# Nanobody substitutions against 4a-hydroxytetrahydrobiopterin dehydratase

The target is 4a-hydroxytetrahydrobiopterin dehydratase from the Patescibacteria group.

Target sequence: MPAPEKLSAHHCVPCEGGVDPLTREEFSVYLPQVSEWQIKEEKSLEREFVCENFKDAVAFINQIAQVAESEGHHPDLYLHDYKKIRVTLSTHAIKGLSVNDFVLAVKIDALRSAHS

Starting nanobody: QVQLQESGGGLVQAGGSLRLSCAASGGIPAYRAMGWFRQAPGKEREFVAASSWGGIMTYYADSVRGRFTISRDNAKNTVYLEMNSLKPEDTAVYYCAAAKRSSSRELTEENVEFWGQGTQVTVSS

Computed backbone of the complex, before any changes:
Amino acid sequence: MPAPEKLSAHHCVPCEGGVDPLTREEFSVYLPQVSEWQIKEEKSLEREFVCENFKDAVAFINQIAQVAESEGHHPDLYLHDYKKIRVTLSTHAIKGLSVNDFVLAVKIDALRSAHS
Amino acid sequence: QVQLQESGGGLVQAGGSLRLSCAASGGIPAYRAMGWFRQAPGKEREFVAASSWGGIMTYYADSVRGRFTISRDNAKNTVYLEMNSLKPEDTAVYYCAAAKRSSSRELTEENVEFWGQGTQVTVSS
Repeated sequence: MPAPEKLSAHHCVPCEGGVDPLTREEFSVYLPQVSEWQIKEEKSLEREFVCENFKDAVAFINQIAQVAESEGHHPDLYLHDYKKIRVTLSTHAIKGLSVNDFVLAVKIDALRSAHS
Repeated sequence: QVQLQESGGGLVQAGGSLRLSCAASGGIPAYRAMGWFRQAPGKEREFVAASSWGGIMTYYADSVRGRFTISRDNAKNTVYLEMNSLKPEDTAVYYCAAAKRSSSRELTEENVEFWGQGTQVTVSS
């Protein structure tokens, strides 16, 4: 099993594929750092964010876009019910989860934890 | 052609520290595992530590956990081993290793594609 690294201290790493996705045993060491995210079919991370209104939801999408571009790793974003955003992370090149998904999840969480 | 060059070995007193470096000329994708093995005189080469996914994933042998730290500078294609609280039984030739293209997590003798020439670490009592 890998040692538990602090994900927020890292950046996403390019991957062209050719490796297996993380197993549940492997990614379980990161789960405490992304406790508000759900694991879907061991292939993706998902979290729903409820924003204050439509303008806030669009602003949040733009914040996510800035982080995703800087990391070179991109989520699926689904704006629905005018203020709800479902964020889905996976690594398409390996058809499953990589550590990049967890790094980006932590950085997306930080966009809403800097409230004060 | 990838070549691995170790440095930083030497003689140190028990309880002391050393930092080993391994530079990969020709580059290794950051997601691939790189790390360290060691071989003491008369013994088989054994795994010490590995780093993959740019340093996000790390692995340690039980004998060095808590004393050694592996790190990676992806821009320099270099992996480091910080060895603290050194003991005489840490005396060995330390070899840098890089995994085959298809492995991004574990290092075993069987899945290493590139080996360094080794650097001697001697811990005196």

Every structure and outcome here is a prediction, with no binding measurements involved.

## p.Ile56Ser and p.Arg105Tyr

In the starting binder (numbered sequentially), CDR2 residue Ile56 rests against target His10 and Val99. Arg105, in CDR3, hydrogen-bonds to the backbone of target Asp20 and Pro21 and forms a salt bridge with Glu26.

The variant underperforms in silico, so the starting design remains the current lead. No reliable binding pose emerges. Serine gives up hydrophobic surface and tyrosine gives up the positive charge, and either loss could be responsible.

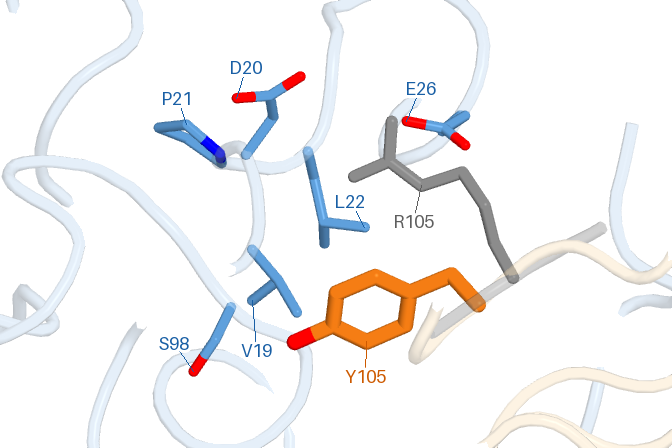
Binder p.Arg105Tyr is overlaid on the earlier pose, with the old side chain gray, the new one orange, and target residues including Asp20, Pro21 and Glu26 blue. Here and below, any dashes link polar atoms that lie close in one sampled model; only those that persist from model to model count as bonds in the text.

## p.Tyr59Gly and p.Arg105His

Binder Tyr59, in CDR2, lies against target Met1 and Pro2, while binder Arg105 pairs with target Glu26.

Predicted affinity falls sharply, and the binder cannot be placed with confidence. Glycine removes the ring covering the target's N-terminus, and histidine, shorter than arginine and mostly neutral, is probably a poor salt-bridge partner.

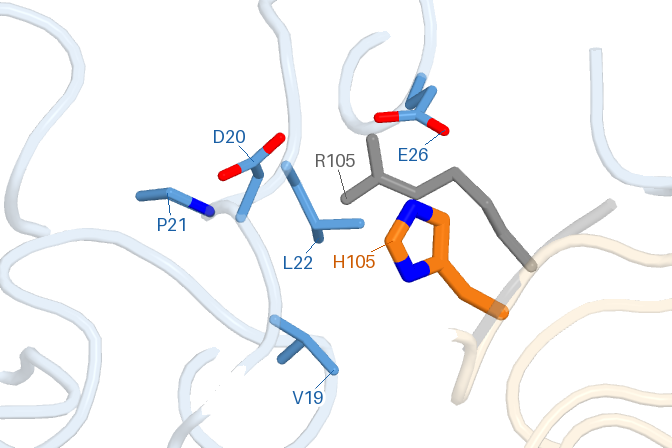
Binder p.Arg105His is overlaid on the earlier pose near target Asp20, Pro21 and Glu26.

## p.Tyr31Phe and p.Tyr59Pro

Two binder tyrosines change: Tyr31 in CDR1, which contacts target Cys15 and Val19, and Tyr59, which contacts target Met1 and Pro2.

This variant underperforms the current lead by a wide margin in silico, and its contacts are uncertain. Phenylalanine only removes a hydroxyl, whereas proline removes an aromatic ring and constrains the backbone. Proline is the likelier culprit, though the pairing cannot establish that.

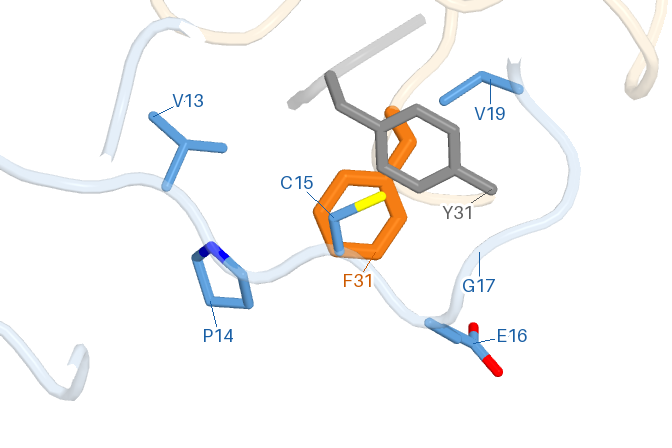
Binder p.Tyr31Phe is overlaid on the earlier pose beside target Cys15 and Val19.

## p.Met57Val and p.Thr58Phe

In CDR2, Met57 nestles among target Pro2, Leu22 and Val99. Its neighbor Thr58 makes a backbone-to-backbone hydrogen bond with target Ala3 and also hydrogen-bonds to Glu5.

Predicted affinity falls, with no dependable pose to inspect. Valine may be too short to fill methionine's space, and phenylalanine puts a bulky nonpolar ring at a hydrogen-bonding site.

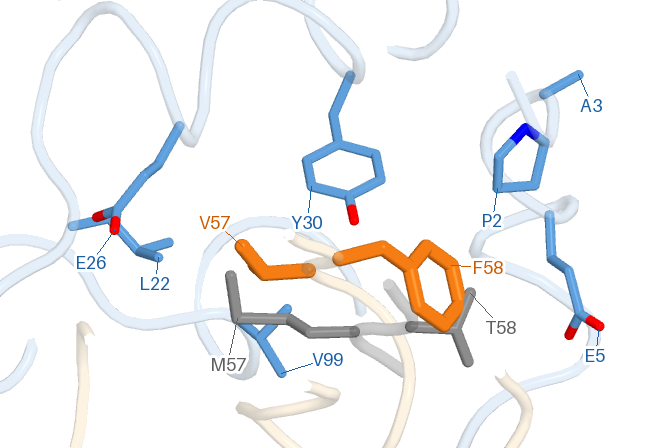
Binder p.Met57Val and p.Thr58Phe appear with target Pro2, Ala3, Glu5, Leu22 and Val99.

## p.Tyr31Glu and p.Thr58Ile

Binder Tyr31 leans on target Cys15 and Val19, and binder Thr58 bonds to target Ala3 and Glu5.

The result is a steep fall in predicted affinity and an unresolved pose. Glutamate plausibly suits that nonpolar patch poorly. Isoleucine keeps threonine's branching but lacks its hydroxyl, so it could also contribute.

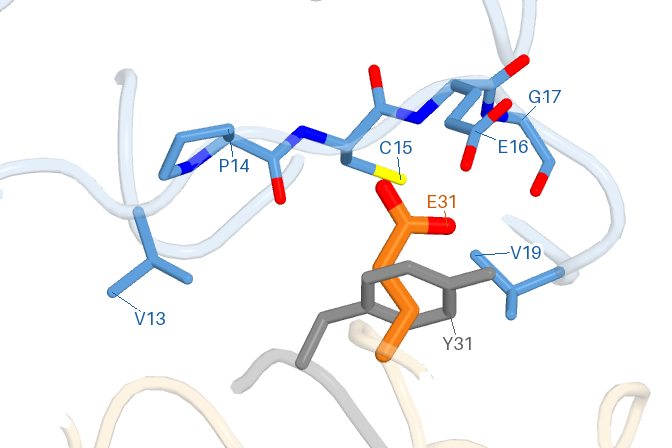
Binder p.Tyr31Glu is overlaid on the earlier pose near target Cys15, Glu16 and Val19.

## p.Ser104Arg

Ser104, in the binder's CDR3, sits against target Val19.

With arginine there, the variant underperforms in silico. The new side chain finds no lasting contact with the target, despite the acidic residues in this region. A long, charged side chain may be harder for this part of the loop to accommodate.

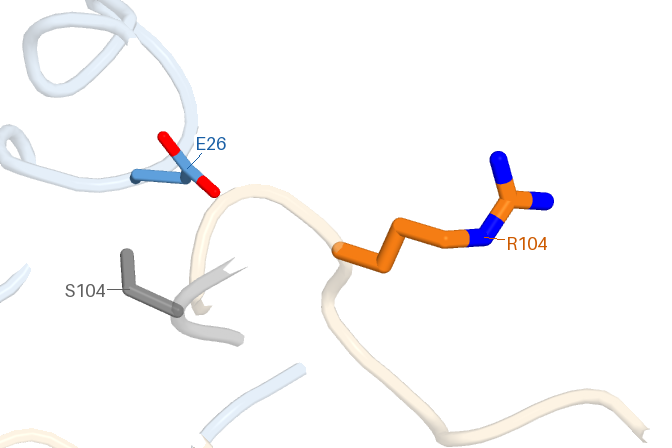
Binder p.Ser104Arg is shown with target Glu26, with the old binder superimposed on the new pose.

## p.Trp53Thr and p.Ile56Thr

Trp53, in CDR2, spans target Cys15, Ser98, Val99 and Asn100. Binder Ile56 meets target His10 and Val99.

Predicted affinity falls far below that of the current lead, and no trustworthy complex emerges. Two small, polar threonines probably leave too little hydrophobic surface around target Val99, though their effects cannot be separated.

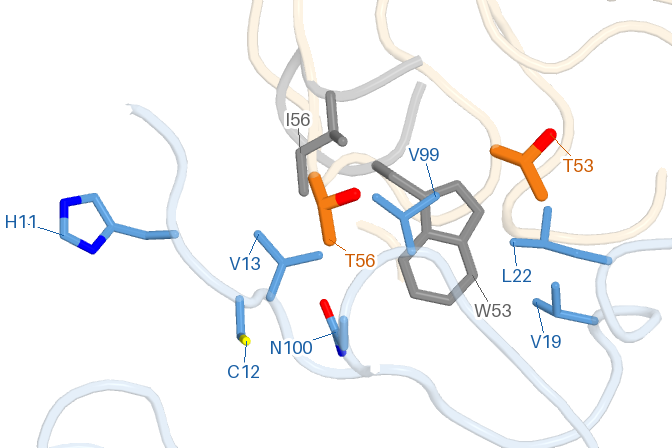
Binder p.Trp53Thr and p.Ile56Thr appear with target Val13, Val19, Val99 and Asn100.

## p.Trp53Met and p.Ser104Asn

This pair replaces binder Trp53, which covers target Cys15 and Ser98 through Asn100, and binder Ser104, which touches target Val19.

The variant outperforms the starting design in silico and becomes the current lead, carrying both substitutions forward. Met53 keeps the contacts with target Cys15 and Val99, Asn104 still meets target Val19, and binder framework residue Tyr60 gains contact with target Ala3. Flexible, nonpolar methionine may let CDR2 settle better than a rigid indole does, but neither substitution can take sole credit.

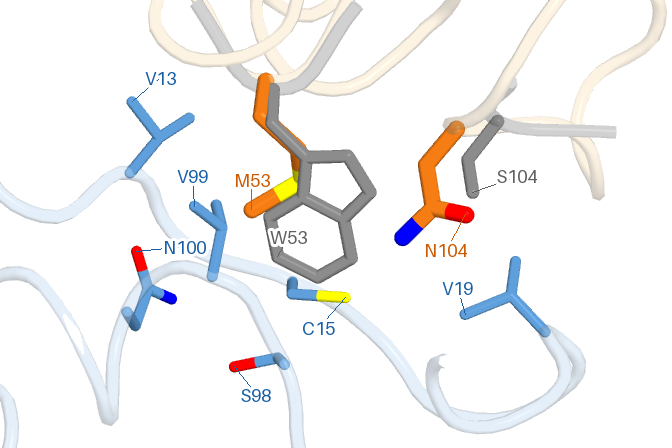
Binder p.Trp53Met and p.Ser104Asn appear with target Cys15, Val19 and Val99.

## p.Ala30Trp and p.Gly54Ile

Ala30 in CDR1 and Gly54 in CDR2 each only graze target Val13.

Enlarging both makes predicted affinity fall steeply. The binder's placement is uncertain, but one reading is that these marginal positions have little spare room. Isoleucine may also resist a backbone shape that glycine adopts easily.

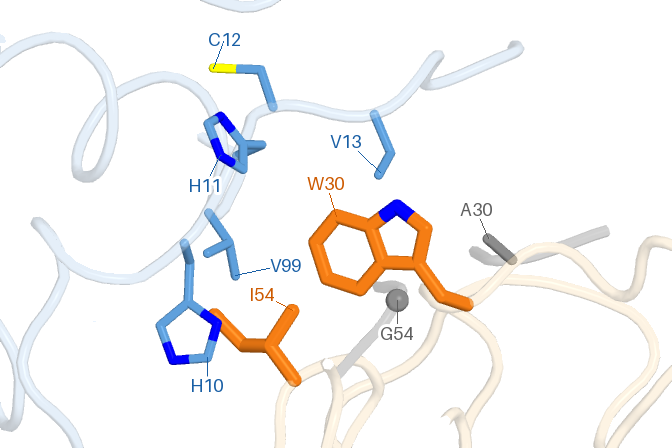
Binder p.Ala30Trp and p.Gly54Ile appear with target His10, Val13 and Val99.

## p.Gly55Ser and p.Ser102Pro

Gly55, in CDR2, brushes target His10, while Ser102, in CDR3, lightly touches target Gly18 and Val19.

In silico, the variant underperforms badly and has no convincing pose. Such faint original contacts do not explain the loss. Both substitutions restrict backbone freedom, so altered loop shape is a reasonable guess.

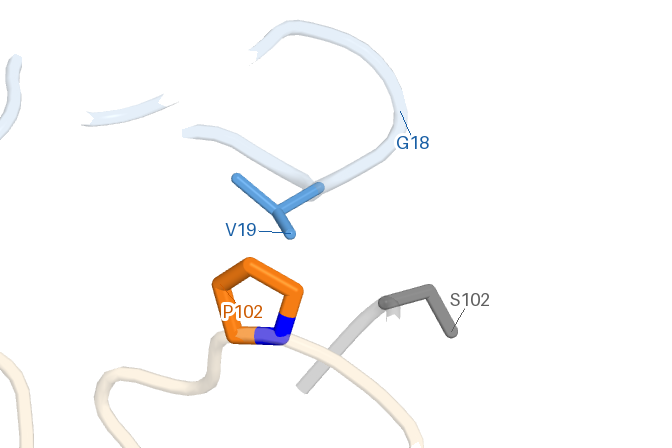
Binder p.Ser102Pro is overlaid on the earlier pose beside target Gly18 and Val19.

## p.Arg105Tyr

This substitution now comes alone. In the current lead, binder Arg105 hydrogen-bonds to the backbone of target Asp20 and Pro21, lies along Leu22 and Glu26, and forms a salt bridge with Glu26.

Predicted affinity falls sharply, and here the loss belongs to one substitution. No reliable pose results. Tyrosine presumably cannot replace a guanidinium group, which offers both positive charge and several hydrogen-bond donors.

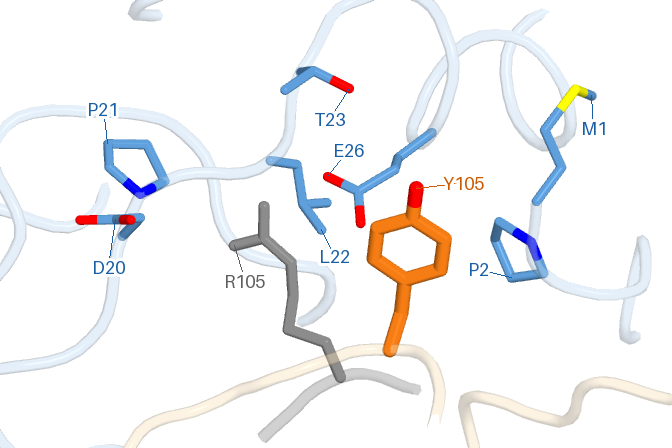
Binder p.Arg105Tyr is overlaid on the earlier pose among target Asp20, Pro21, Leu22 and Glu26.

## p.Gly54Trp and p.Ser103Ile

Binder Gly54 skims target Val13, and Ser103, in CDR3, makes only slight contact with target Val19.

The pair heavily underperforms the current lead in silico, leaving the new contacts unknown. This again fits a need for glycine at binder position 54, although the added bulk in CDR3 could matter too.

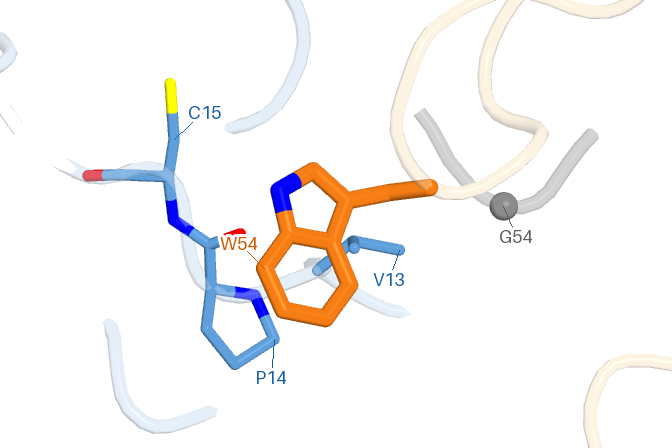
Binder p.Gly54Trp is overlaid on the earlier pose near target Val13, Pro14 and Cys15.

## p.Gly54Pro and p.Ile56Val

Binder Gly54 sits at the edge of target Val13. In the current lead, binder Ile56 reaches target Val103 as well as His10 and Val99.

A large fall in predicted affinity follows, without a well-defined pose. Proline may distort the CDR2 turn, while valine, one carbon smaller than isoleucine, may underfill the hydrophobic site.

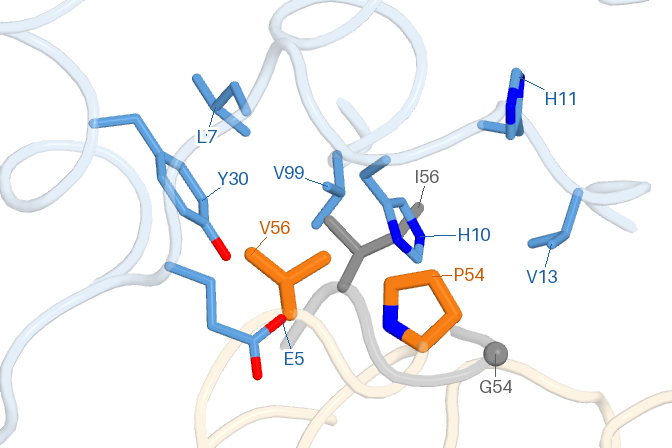
Binder p.Gly54Pro and p.Ile56Val appear with target His10, Val13 and Val99.

## p.Ile56Phe

Only binder Ile56 changes, at its site against target His10, Val99 and Val103.

The variant underperforms markedly in silico and cannot be positioned reliably. Phenylalanine is also hydrophobic, so shape seems to matter here: a broad, flat ring probably fits poorly where a branched aliphatic chain sits.

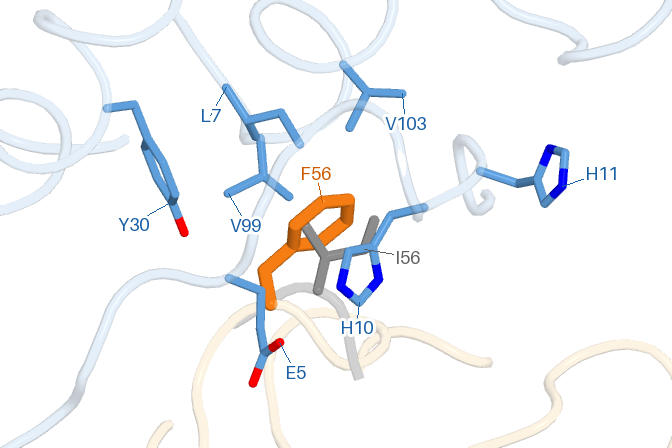
Binder p.Ile56Phe appears with target Leu7, His10, Val99 and Val103.

## p.Tyr31Trp and p.Asn104Trp

In the current lead, binder Tyr31 has only glancing contact with target Val13, Pro14 and Glu16. Binder Asn104 rests on target Val19.

With two tryptophans, predicted affinity falls a long way, and the pose is uncertain. Either indole could crowd the target loop running from Val13 to Asp20.

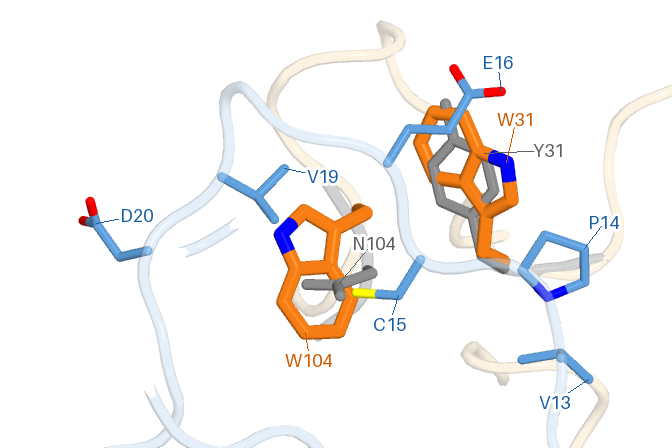
Binder p.Tyr31Trp and p.Asn104Trp appear with target Val13, Pro14, Glu16 and Val19.

## p.Asn104Ala

Binder Asn104, which contacts target Val19, loses its amide group.

Predicted affinity rises, and this variant becomes the current lead, with Met53 retained. Ala104 has no persistent target contact of its own, but binder Ser102 now settles against target Gly18. The benefit therefore looks indirect, with a small side chain perhaps allowing the rest of CDR3 to seat better.

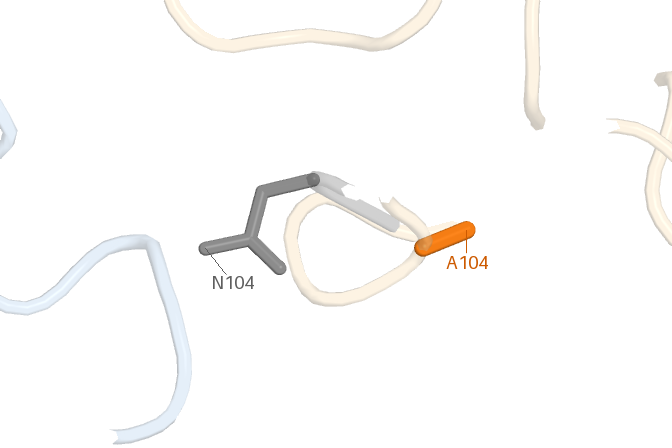
Binder p.Asn104Ala is shown with the old binder superimposed on the new pose and no target residue close enough to draw.

## p.Ala30Ser

Binder Ala30, in marginal contact with target Val13, gains a hydroxyl.

The variant underperforms the current lead severely in silico and yields no credible pose. The contacts do not explain so large an effect, though the added polarity might disturb CDR1.

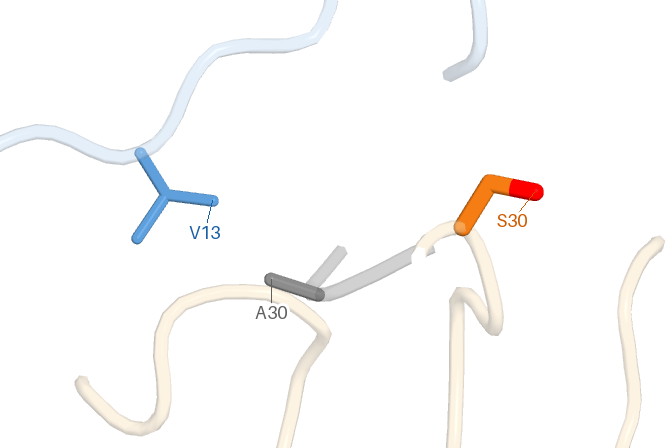
Binder p.Ala30Ser is overlaid on the earlier pose beside target Val13.

## The resulting design: p.Trp53Met and p.Ser104Ala

The best design overall carries these two substitutions relative to the start. It far outperforms the starting nanobody in silico, although its modelled interface is only moderately confident.

Final sequence: QVQLQESGGGLVQAGGSLRLSCAASGGIPAYRAMGWFRQAPGKEREFVAASSMGGIMTYYADSVRGRFTISRDNAKNTVYLEMNSLKPEDTAVYYCAAAKRSSARELTEENVEFWGQGTQVTVSS

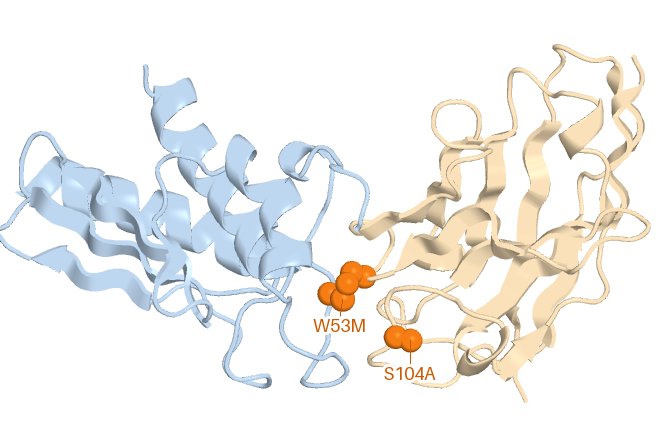
The final complex shows the target in pale blue and the binder in pale orange, with the side chains from p.Trp53Met and p.Ser104Ala as orange spheres.

## What this target wants from a binder

The predictions favor a hydrophobic CDR2 gathered around target Val99. Binder Met53, Ile56 and Met57 all touch it, with Met53 also reaching target Val19, Ile56 reaching target His10 and Val103, and Met57 reaching target Pro2 and Leu22. Along the target's N-terminus, binder Thr58 supplies hydrogen bonds to Ala3 and Glu5, while binder Tyr59 and Tyr60 cover target Met1 through Ala3. In CDR1, aromatic Tyr31 lies against target Cys15, Gly18 and Val19.

In CDR3, the predictions favor arginine at 105 to engage target Glu26 and the backbone of Asp20 and Pro21. Small residues precede it: binder Ser102 and Ser103 meet target Gly18 and Asp20, and alanine is preferred to asparagine at 104 even without a steady contact.

Single substitutions argue against tyrosine at binder position 105, phenylalanine at 56, arginine at 104 and serine at 30. Paired substitutions suggest, less directly, keeping binder Gly54 and Gly55 and avoiding new prolines or bulky side chains at the rim of the interface.